This site on the probable glutamine-hydrolyzing asparagine synthetase of Dictyostelium discoideum poses a mixed chemical problem. Hydrophobic side chains lie among acids, histidines and exposed backbone, so a binder has to cover the greasy parts without burying polar groups unpaired. All structures here are predicted, and every binding outcome is inferred from them rather than measured.

Target: CGILAILNSLEEASKLRKKALSLSSRLRHRGPDWNGIYQSSDSILTHERLAIVGLENGAQPLLNEDETIALTVNGEIYNHEKLREDLVATGKHTFKTHSDCEPILHLYEDKGDDFVHMLDGDFAFVVYNKKANSFLAARDPIGVVPLYIGWHKDGSIWFSSEMKAIKDDCYKFQPFPPGHYFSSKTK

Starting nanobody: EVQLLESGGGEVQPGGSLRLSCAASGFTVSESYISWYRQAPGKQREWVSTIYGTGHTYYAESVKGRFTISRDNAKNTLYLQMSSLRAEDTAVYYCVQGPYTMGQDYWGQGTLVTVKP

Predicted structure:
């Protein structure tokens, strides 16, 4: 499975979409039979996976109830059952899928940047709140799941499972460090 | 005000054992994941082991079966029990509370482990 996220671009929305789909296609060896897309006026998240994986895990990007928060994620969240149980107990959230990663959506909604420490798993993800115009990317402390970060001259921040999706457009890029997160609020 | 203080390093013979301690203040060790890293002279820092808030533990392949990470919630302290030590385990060991924002890490002075030939 492969992710690509381009956050807060100055590019016109239809051109951004065309570019993101073209770049996301470079990740199809990770998931050649399926792709998904979520777009706002200045941001886009994509996910490439095999279509047959989607029944239990749901189509990605994963969306909250009113589709204002989107998540593109690779990995496994081992403590997902406890996280889901606690989130349901708040009475504030309705889960749409069986994905072990869906709790990330609701944790971001409830806790903002203060939730990554709660995750036990192997992961790389980008979660985006269209309404707040905020995002957060994170990578597990071991670095099992690959993630790269890039900076574009227009000020947008790019994330991808593989460097080849971002290396031609970003003036600077690097592996996303394991055990870290990047927040649009604190940068 | 998060602080992590490493201790317990020293000199040991090959095949020997040491227990490193990481005393934490400013946060509760059971509510975060905490990792041990090490850095040998002239080398990059490498990940050694992590304990998650859930209690689950993970190890680098080079130390699996020889090192055990644990915590004592009452003392707010982590431990790294090292056994079957080898010369290549010589390094300064650091405990690190994560996750961090990019560009910010909290590295203490660490504790030196020397495995003598």
């Amino acid at each position: 499975c492969g992710i690509l996220a381009i956050l807060n671009s100055l590019e016109e929305a239809s051109k951004l979409r065309k570019k993101a789909l073209s770049l996301s296609s470079r990740l199809r060896h990770r998931g050649p039979d399926w792709n998904g897309i979520y777009q706002s006026s200045d941001s886009i998240l994509t996910h490439e996976r095999l279509a047959i994986v989607g029944l239990e895990n749901g189509a990605q990007p994963l969306l909250n109830e009113d589709e204002t928060i989107a998540l593109t994620v690779n990995g496994e969240i081992y403590n997902h059952e406890k996280l889901r149980e606690d989130l349901v107990a708040t009475g504030k959230h309705t889960f749409k899928t069986h994905s072990d990663c869906e709790p990330i959506l609701h944790l971001y909604e409830d806790k903002g940047d203060d939730f990554v420490h709660m995750l036990d798993g192997d992961f790389a993800f980008v979660v985006y709140n269209k309404k707040a115009n905020s995002f957060l990317a994170a990578r597990d402390p071991i670095g099992v799941v690959p993630l790269y970060i890039g900076w574009h001259k227009d000020g947008s921040i790019w994330f991808s499972s593989e460097m080849k999706a971002i290396k031609d457009d970003c003036y600077k890029f690097q592996p996303f460090p394991p055990g870290h997160y990047f927040s649009s609020k604190t940068k | 005000e998060v602080q992590l203080l490493e201790s317990g390093g020293g000199e040991v013979q090959p095949g020997g054992s040491l227990r490193l301690s990481c005393a934490a203040s400013g946060f509760t060790v059971s509510e975060s994941y905490i990792s041990w890293y090490r850095q040998a002279p002239g080398k990059q820092r490498e990940w050694v082991s992590t304990i998650y808030g859930t209690g689950h533990t993970y190890y680098a392949e080079s130390v699996k079966g020889r090192f055990t990470i644990s915590r004592d919630n009452a003392k707010n302290t982590l431990y790294l029990q090292m056994s079957s030590l080898r010369a290549e385990d010589t390094a300064v060991y650091y405990c690190v509370q994560g996750p961090y924002t990019m560009g910010q890490d909290y590295w203490g002075q660490g504790t030196l482990v020397t495995v003598k030939p």

Numbering is sequential along each chain, with no antibody scheme. The nanobody's CDR2 starts out against target Asp120 and Gly121, while CDR3 pairs with the strand around target Tyr181. Each trial mutates the parent, meaning the best design so far.

## Trial 1: Tyr33Asp and His56Tyr

Tyr33Asp in CDR1 with His56Tyr in CDR2 reduces predicted binding. In the parent, Tyr33 rests against target His117 and Pro141, and His56 hydrogen-bonds to target Asp120. The variant docks differently, with Asp33 forming a salt bridge to target Arg28 and Tyr56 touching target Pro32. Either mutation could cause the move, and neither is kept.

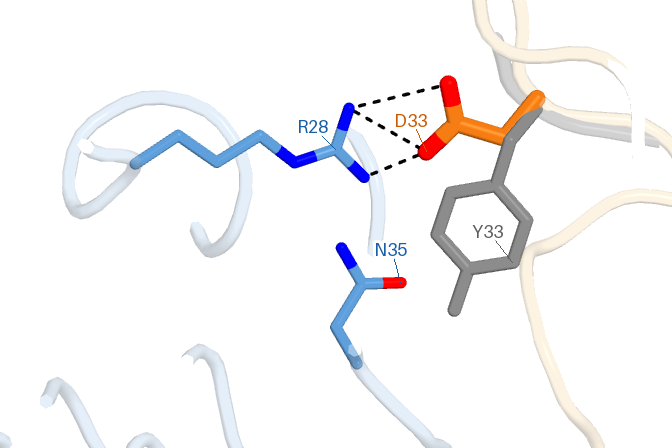
Tyr33Asp near target Arg28 and Asn35, with the parent superimposed on the variant (old side chain gray, new orange, target blue). Here and below, any dashes link polar atoms that lie close in one sampled model; only those that persist from model to model count as bonds in the text.

## Trial 2: Tyr33Asn and His56Arg

With Tyr33Asn and His56Arg, the nanobody is far less likely to bind, by the model. No reliable complex emerges, so the parent stays. Both trials so far remove the ring that covers target His117 and Pro141, which suggests that it matters, though neither tests this alone.

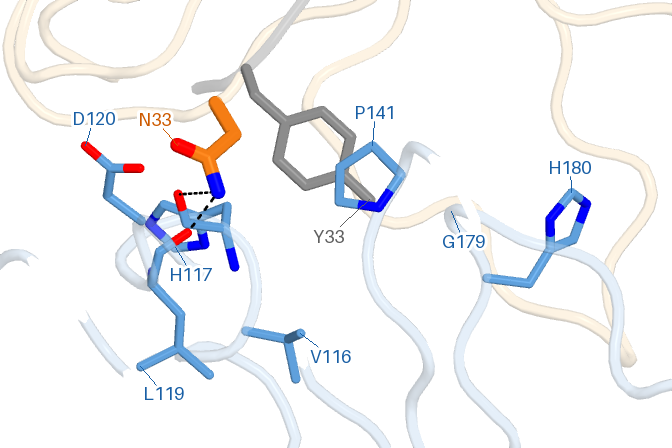
Tyr33Asn with surrounding target residues, including His117, Asp120 and Pro141.

## Trial 3: His56Arg and Met102Leu

Combining His56Arg with Met102Leu in CDR3 gives a slightly better predicted binder, and both carry forward. Arg56 replaces the hydrogen bond to target Asp120 with a salt bridge and also reaches target Tyr78. Leu102 keeps methionine's hydrophobic contacts with target Ile149, Phe176, Pro177 and Phe182, plus the backbone hydrogen bond to Tyr181. The gain cannot be assigned to either mutation, but tolerance of Arg56 points to Asn33 as the problem in trial 2.

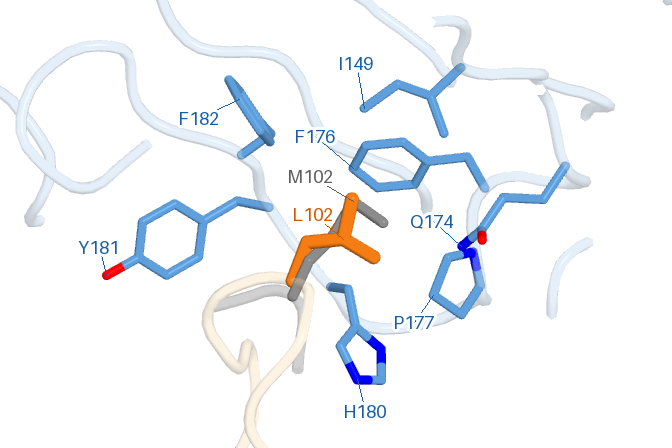
Met102Leu among target Ile149, Phe176, Pro177 and Phe182.

## Trial 4: Thr50Asn

Thr50Asn in CDR2 is predicted to impair binding severely and is dropped. Thr50 only grazes target Pro141 and Ile142, yet the variant cannot be placed with confidence. Such light contact does not explain the loss. Threonine's branched shape may support the neighboring binder side chains.

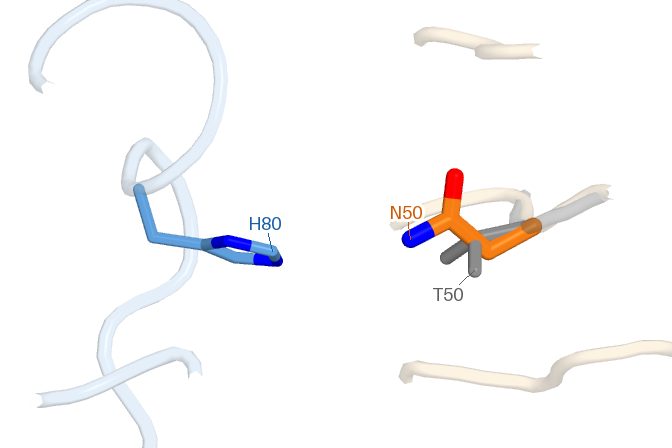
Thr50Asn near target His80, with the parent overlaid on the variant.

## Trial 5: Pro99Tyr

Predicted binding falls sharply with Pro99Tyr in CDR3, so proline stays. Pro99 nestles against target Val116, His117, His180 and Tyr181, whereas the tyrosine variant has no dependable docking. A large ring may not fit here, and losing proline's rigidity could also loosen the loop.

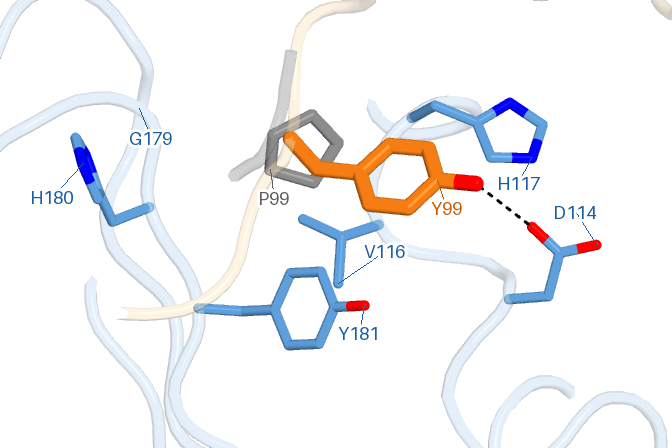
Pro99Tyr with target Val116, His117, His180 and Tyr181.

## Trial 6: Leu102Tyr

Leu102Tyr makes a much poorer predicted binder and is rejected. Leucine occupies the hydrophobic patch around target Ile149 and Phe182, but tyrosine yields no convincing complex. Since methionine and leucine both fit, the patch probably suits an aliphatic chain better than a bulky ring with a polar tip.

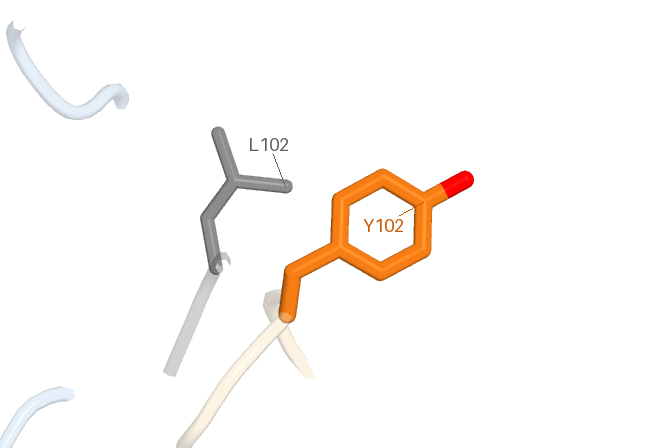
Leu102Tyr, with the two binders superimposed and no target residue close enough to draw.

## Trial 7: Thr50Ser and Arg56His

Together, Thr50Ser and Arg56His greatly reduce predicted binding, and the parent stands. They remove a methyl group near target Pro141 and the arginine that pairs with target Asp120, leaving the placement uncertain. His56 is compatible with docking in the starting design, so Ser50 is the likelier cause, although it is not tested separately.

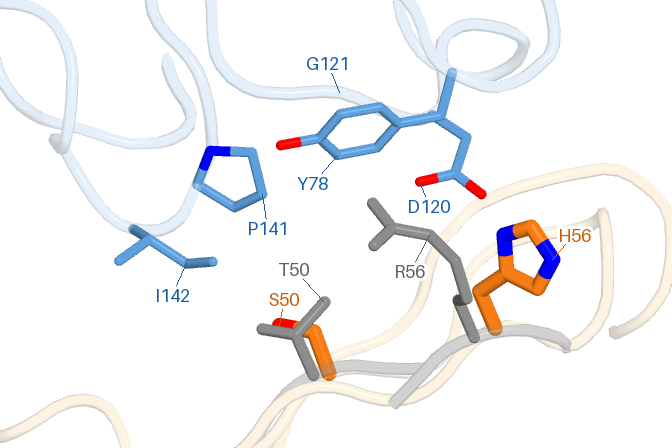
Arg56His and Thr50Ser with target Tyr78, Asp120, Pro141 and Ile142.

## Trial 8: Gly53Ser

Gly53Ser in CDR2 improves predicted binding and joins the parent. Glycine makes no consistent contact, while serine brushes target His117 and Met118. Elsewhere, binder Leu102 gains contact with target Trp151, and binder Ser32 eases away from target His117. Serine's own contacts are so light that the benefit may come from restricting the loop's flexibility.

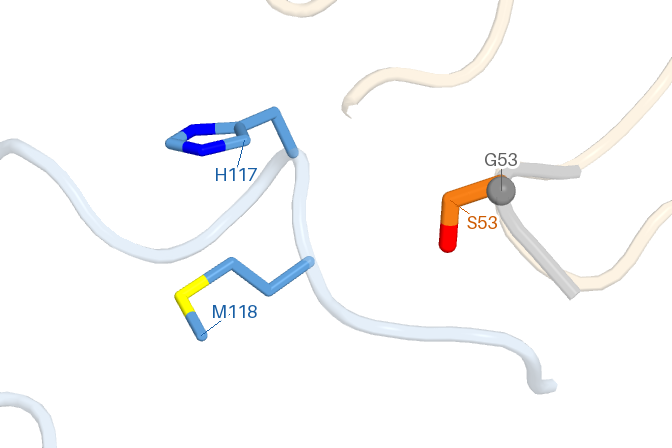
Gly53Ser beside target His117 and Met118.

## Trial 9: Gln97Gly

By the model, Gln97Gly at the base of CDR3 leaves the nanobody much less likely to bind, and it is discarded. Neither residue contacts the target consistently, yet the docking changes. Direct contacts offer no explanation, but glycine may let the loop wander from its binding shape.

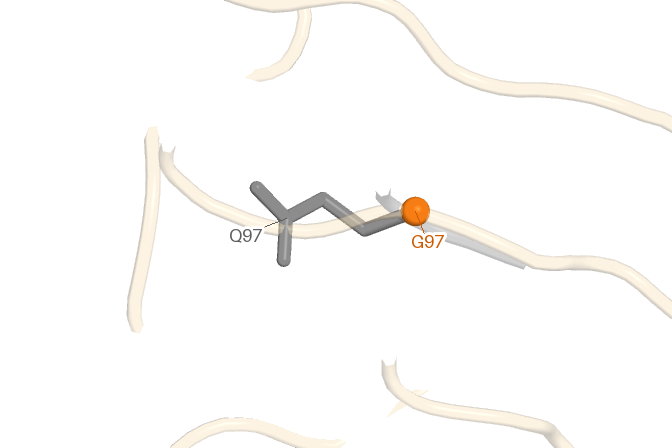
Gln97Gly in an overlay of parent and variant, with no target residue in drawing range.

## Trial 10: Thr50Lys

Thr50Lys gives a far poorer predicted binder, so threonine remains. In this parent Thr50 lies against target Pro141, and with lysine no trustworthy arrangement is found. A long, charged chain plausibly suits this nonpolar spot badly. Taken with the asparagine and serine variants, the result suggests that threonine's particular shape matters.

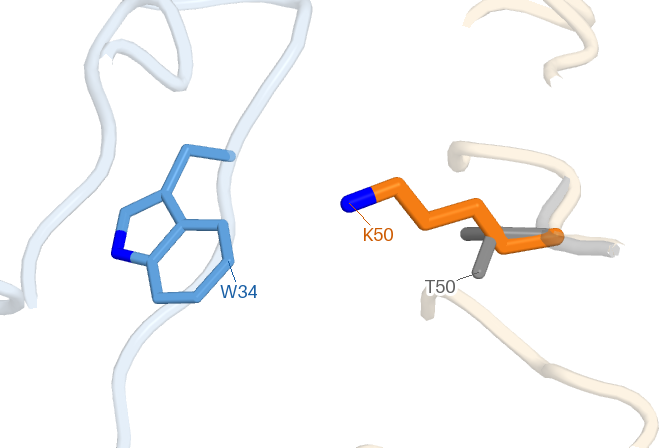
Thr50Lys near target Trp34, with the parent aligned to the variant.

## Trial 11: Ser32Asn

Ser32Asn in CDR1 is predicted to impair binding and is not retained. Both residues only skim target His117. Binder Glu31 and Ser53 gain hydrogen bonds to that histidine and binder Tyr33 reaches target Gly179, but Leu102 loses contact with target Ile149. The interface seems to shift, and the added hydrogen bonds apparently do not compensate.

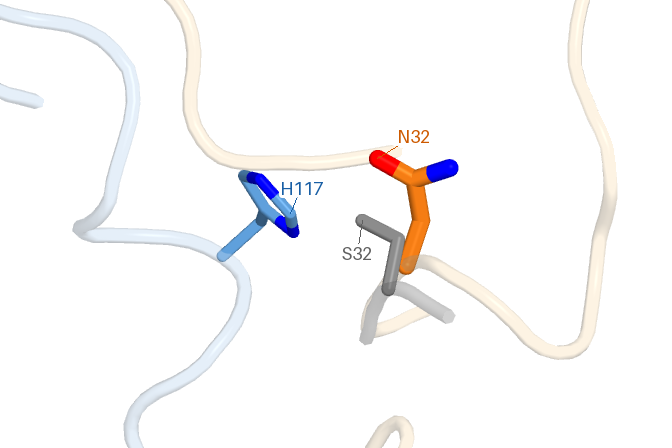
Ser32Asn next to target His117.

## Trial 12: Gln97Arg

Predicted binding is greatly improved by Gln97Arg, which carries forward. Where glutamine has no regular partner, arginine forms a salt bridge with target Asp114 and lies against His117. That histidine also gains a hydrogen bond from binder Ser32 and a backbone pairing with binder Tyr33. In exchange, binder Arg56 loses its salt bridge to target Asp120, and binder Thr54 its packing against Asn79 and Asp120. Arginine's reach and charge probably secure this side of the interface.

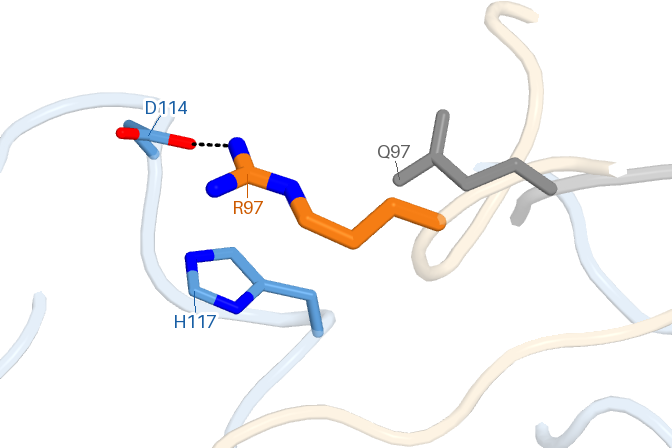
Gln97Arg with target Asp114 and His117.

## Trial 13: Arg97Asn and Tyr100Asn

Arg97Asn plus Tyr100Asn strongly reduces predicted binding, and neither is kept. The variant has no credible docking. Asn97 cannot form the salt bridge to target Asp114, and Asn100 lacks the ring that lies on target His180. That ring may also steady CDR3's backbone pairing with target Gly179 and Tyr181. The two effects cannot be separated.

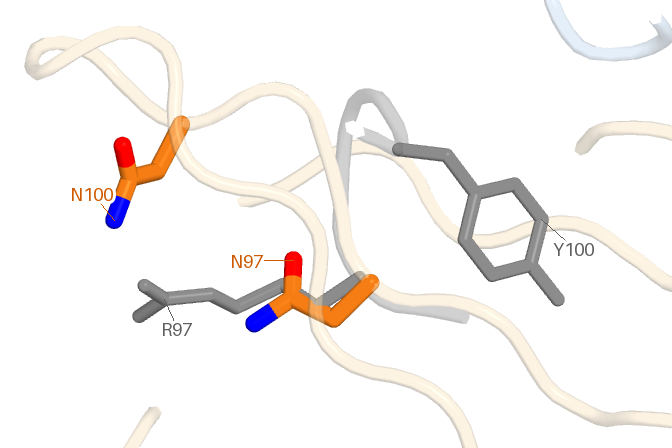
Tyr100Asn and Arg97Asn with the binders overlaid and no target residue near enough to show.

## Trial 14: Ser32Gln

The Ser32Gln variant is far less likely to bind, by the model, and is set aside. Glutamine still touches target His117 but loses serine's hydrogen bond. Binder Tyr33 trades its backbone pairing with His117 for contacts with target Gly179. Binder Ser53 swaps a backbone hydrogen bond to target Asp120 for a bond to His117, and binder Tyr52 leaves target Tyr78. As with asparagine, a larger side chain appears to push its neighbors out of position.

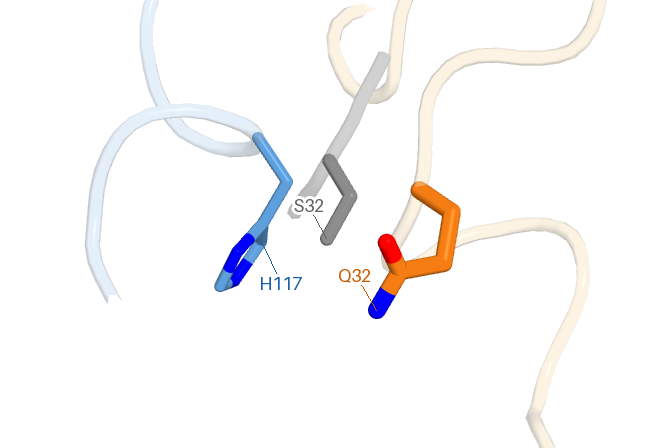
Ser32Gln beside target His117.

## What the predictions favor

The best design comes from trial 12 and carries Gly53Ser, His56Arg, Gln97Arg and Met102Leu. It is a far better predicted binder than the start, with a confidently modelled interface.

Final nanobody: EVQLLESGGGEVQPGGSLRLSCAASGFTVSESYISWYRQAPGKQREWVSTIYSTGRTYYAESVKGRFTISRDNAKNTLYLQMSSLRAEDTAVYYCVRGPYTLGQDYWGQGTLVTVKP

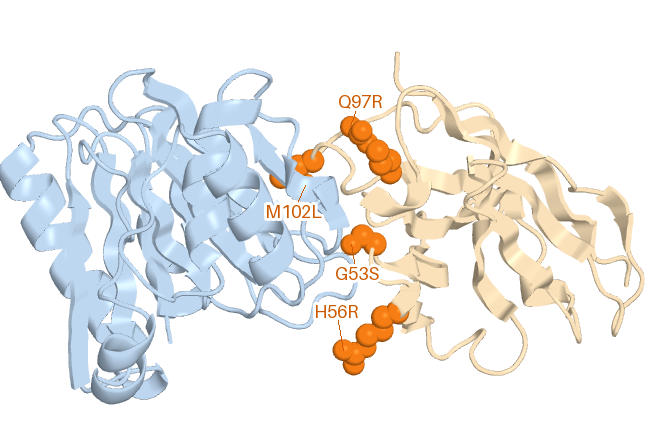
The final complex, with the target pale blue, the binder pale orange and side chains that differ from the start as orange spheres.

Around target Asp114 and His117, the predictions favor a long cation at binder position 97, a small hydrogen-bonding serine at 32 and probably an aromatic ring at 33. Along the target's Gly179 to Phe182 strand, they favor CDR3 backbone pairing, with compact Pro99, Tyr100 over target His180, and an aliphatic residue at 102.

In CDR2, Ser53 and Thr54 hydrogen-bond to target Asp120, and the Arg56 salt bridge appears dispensable. Binder Thr50 and Tyr52 cover target Pro141, while binder Trp47 and Tyr58 cover Ile142, although of these four only Thr50 is varied.

The predictions argue against replacing Thr50, placing tyrosine at 99 or 102, using larger amides at 32, or putting glycine at 97.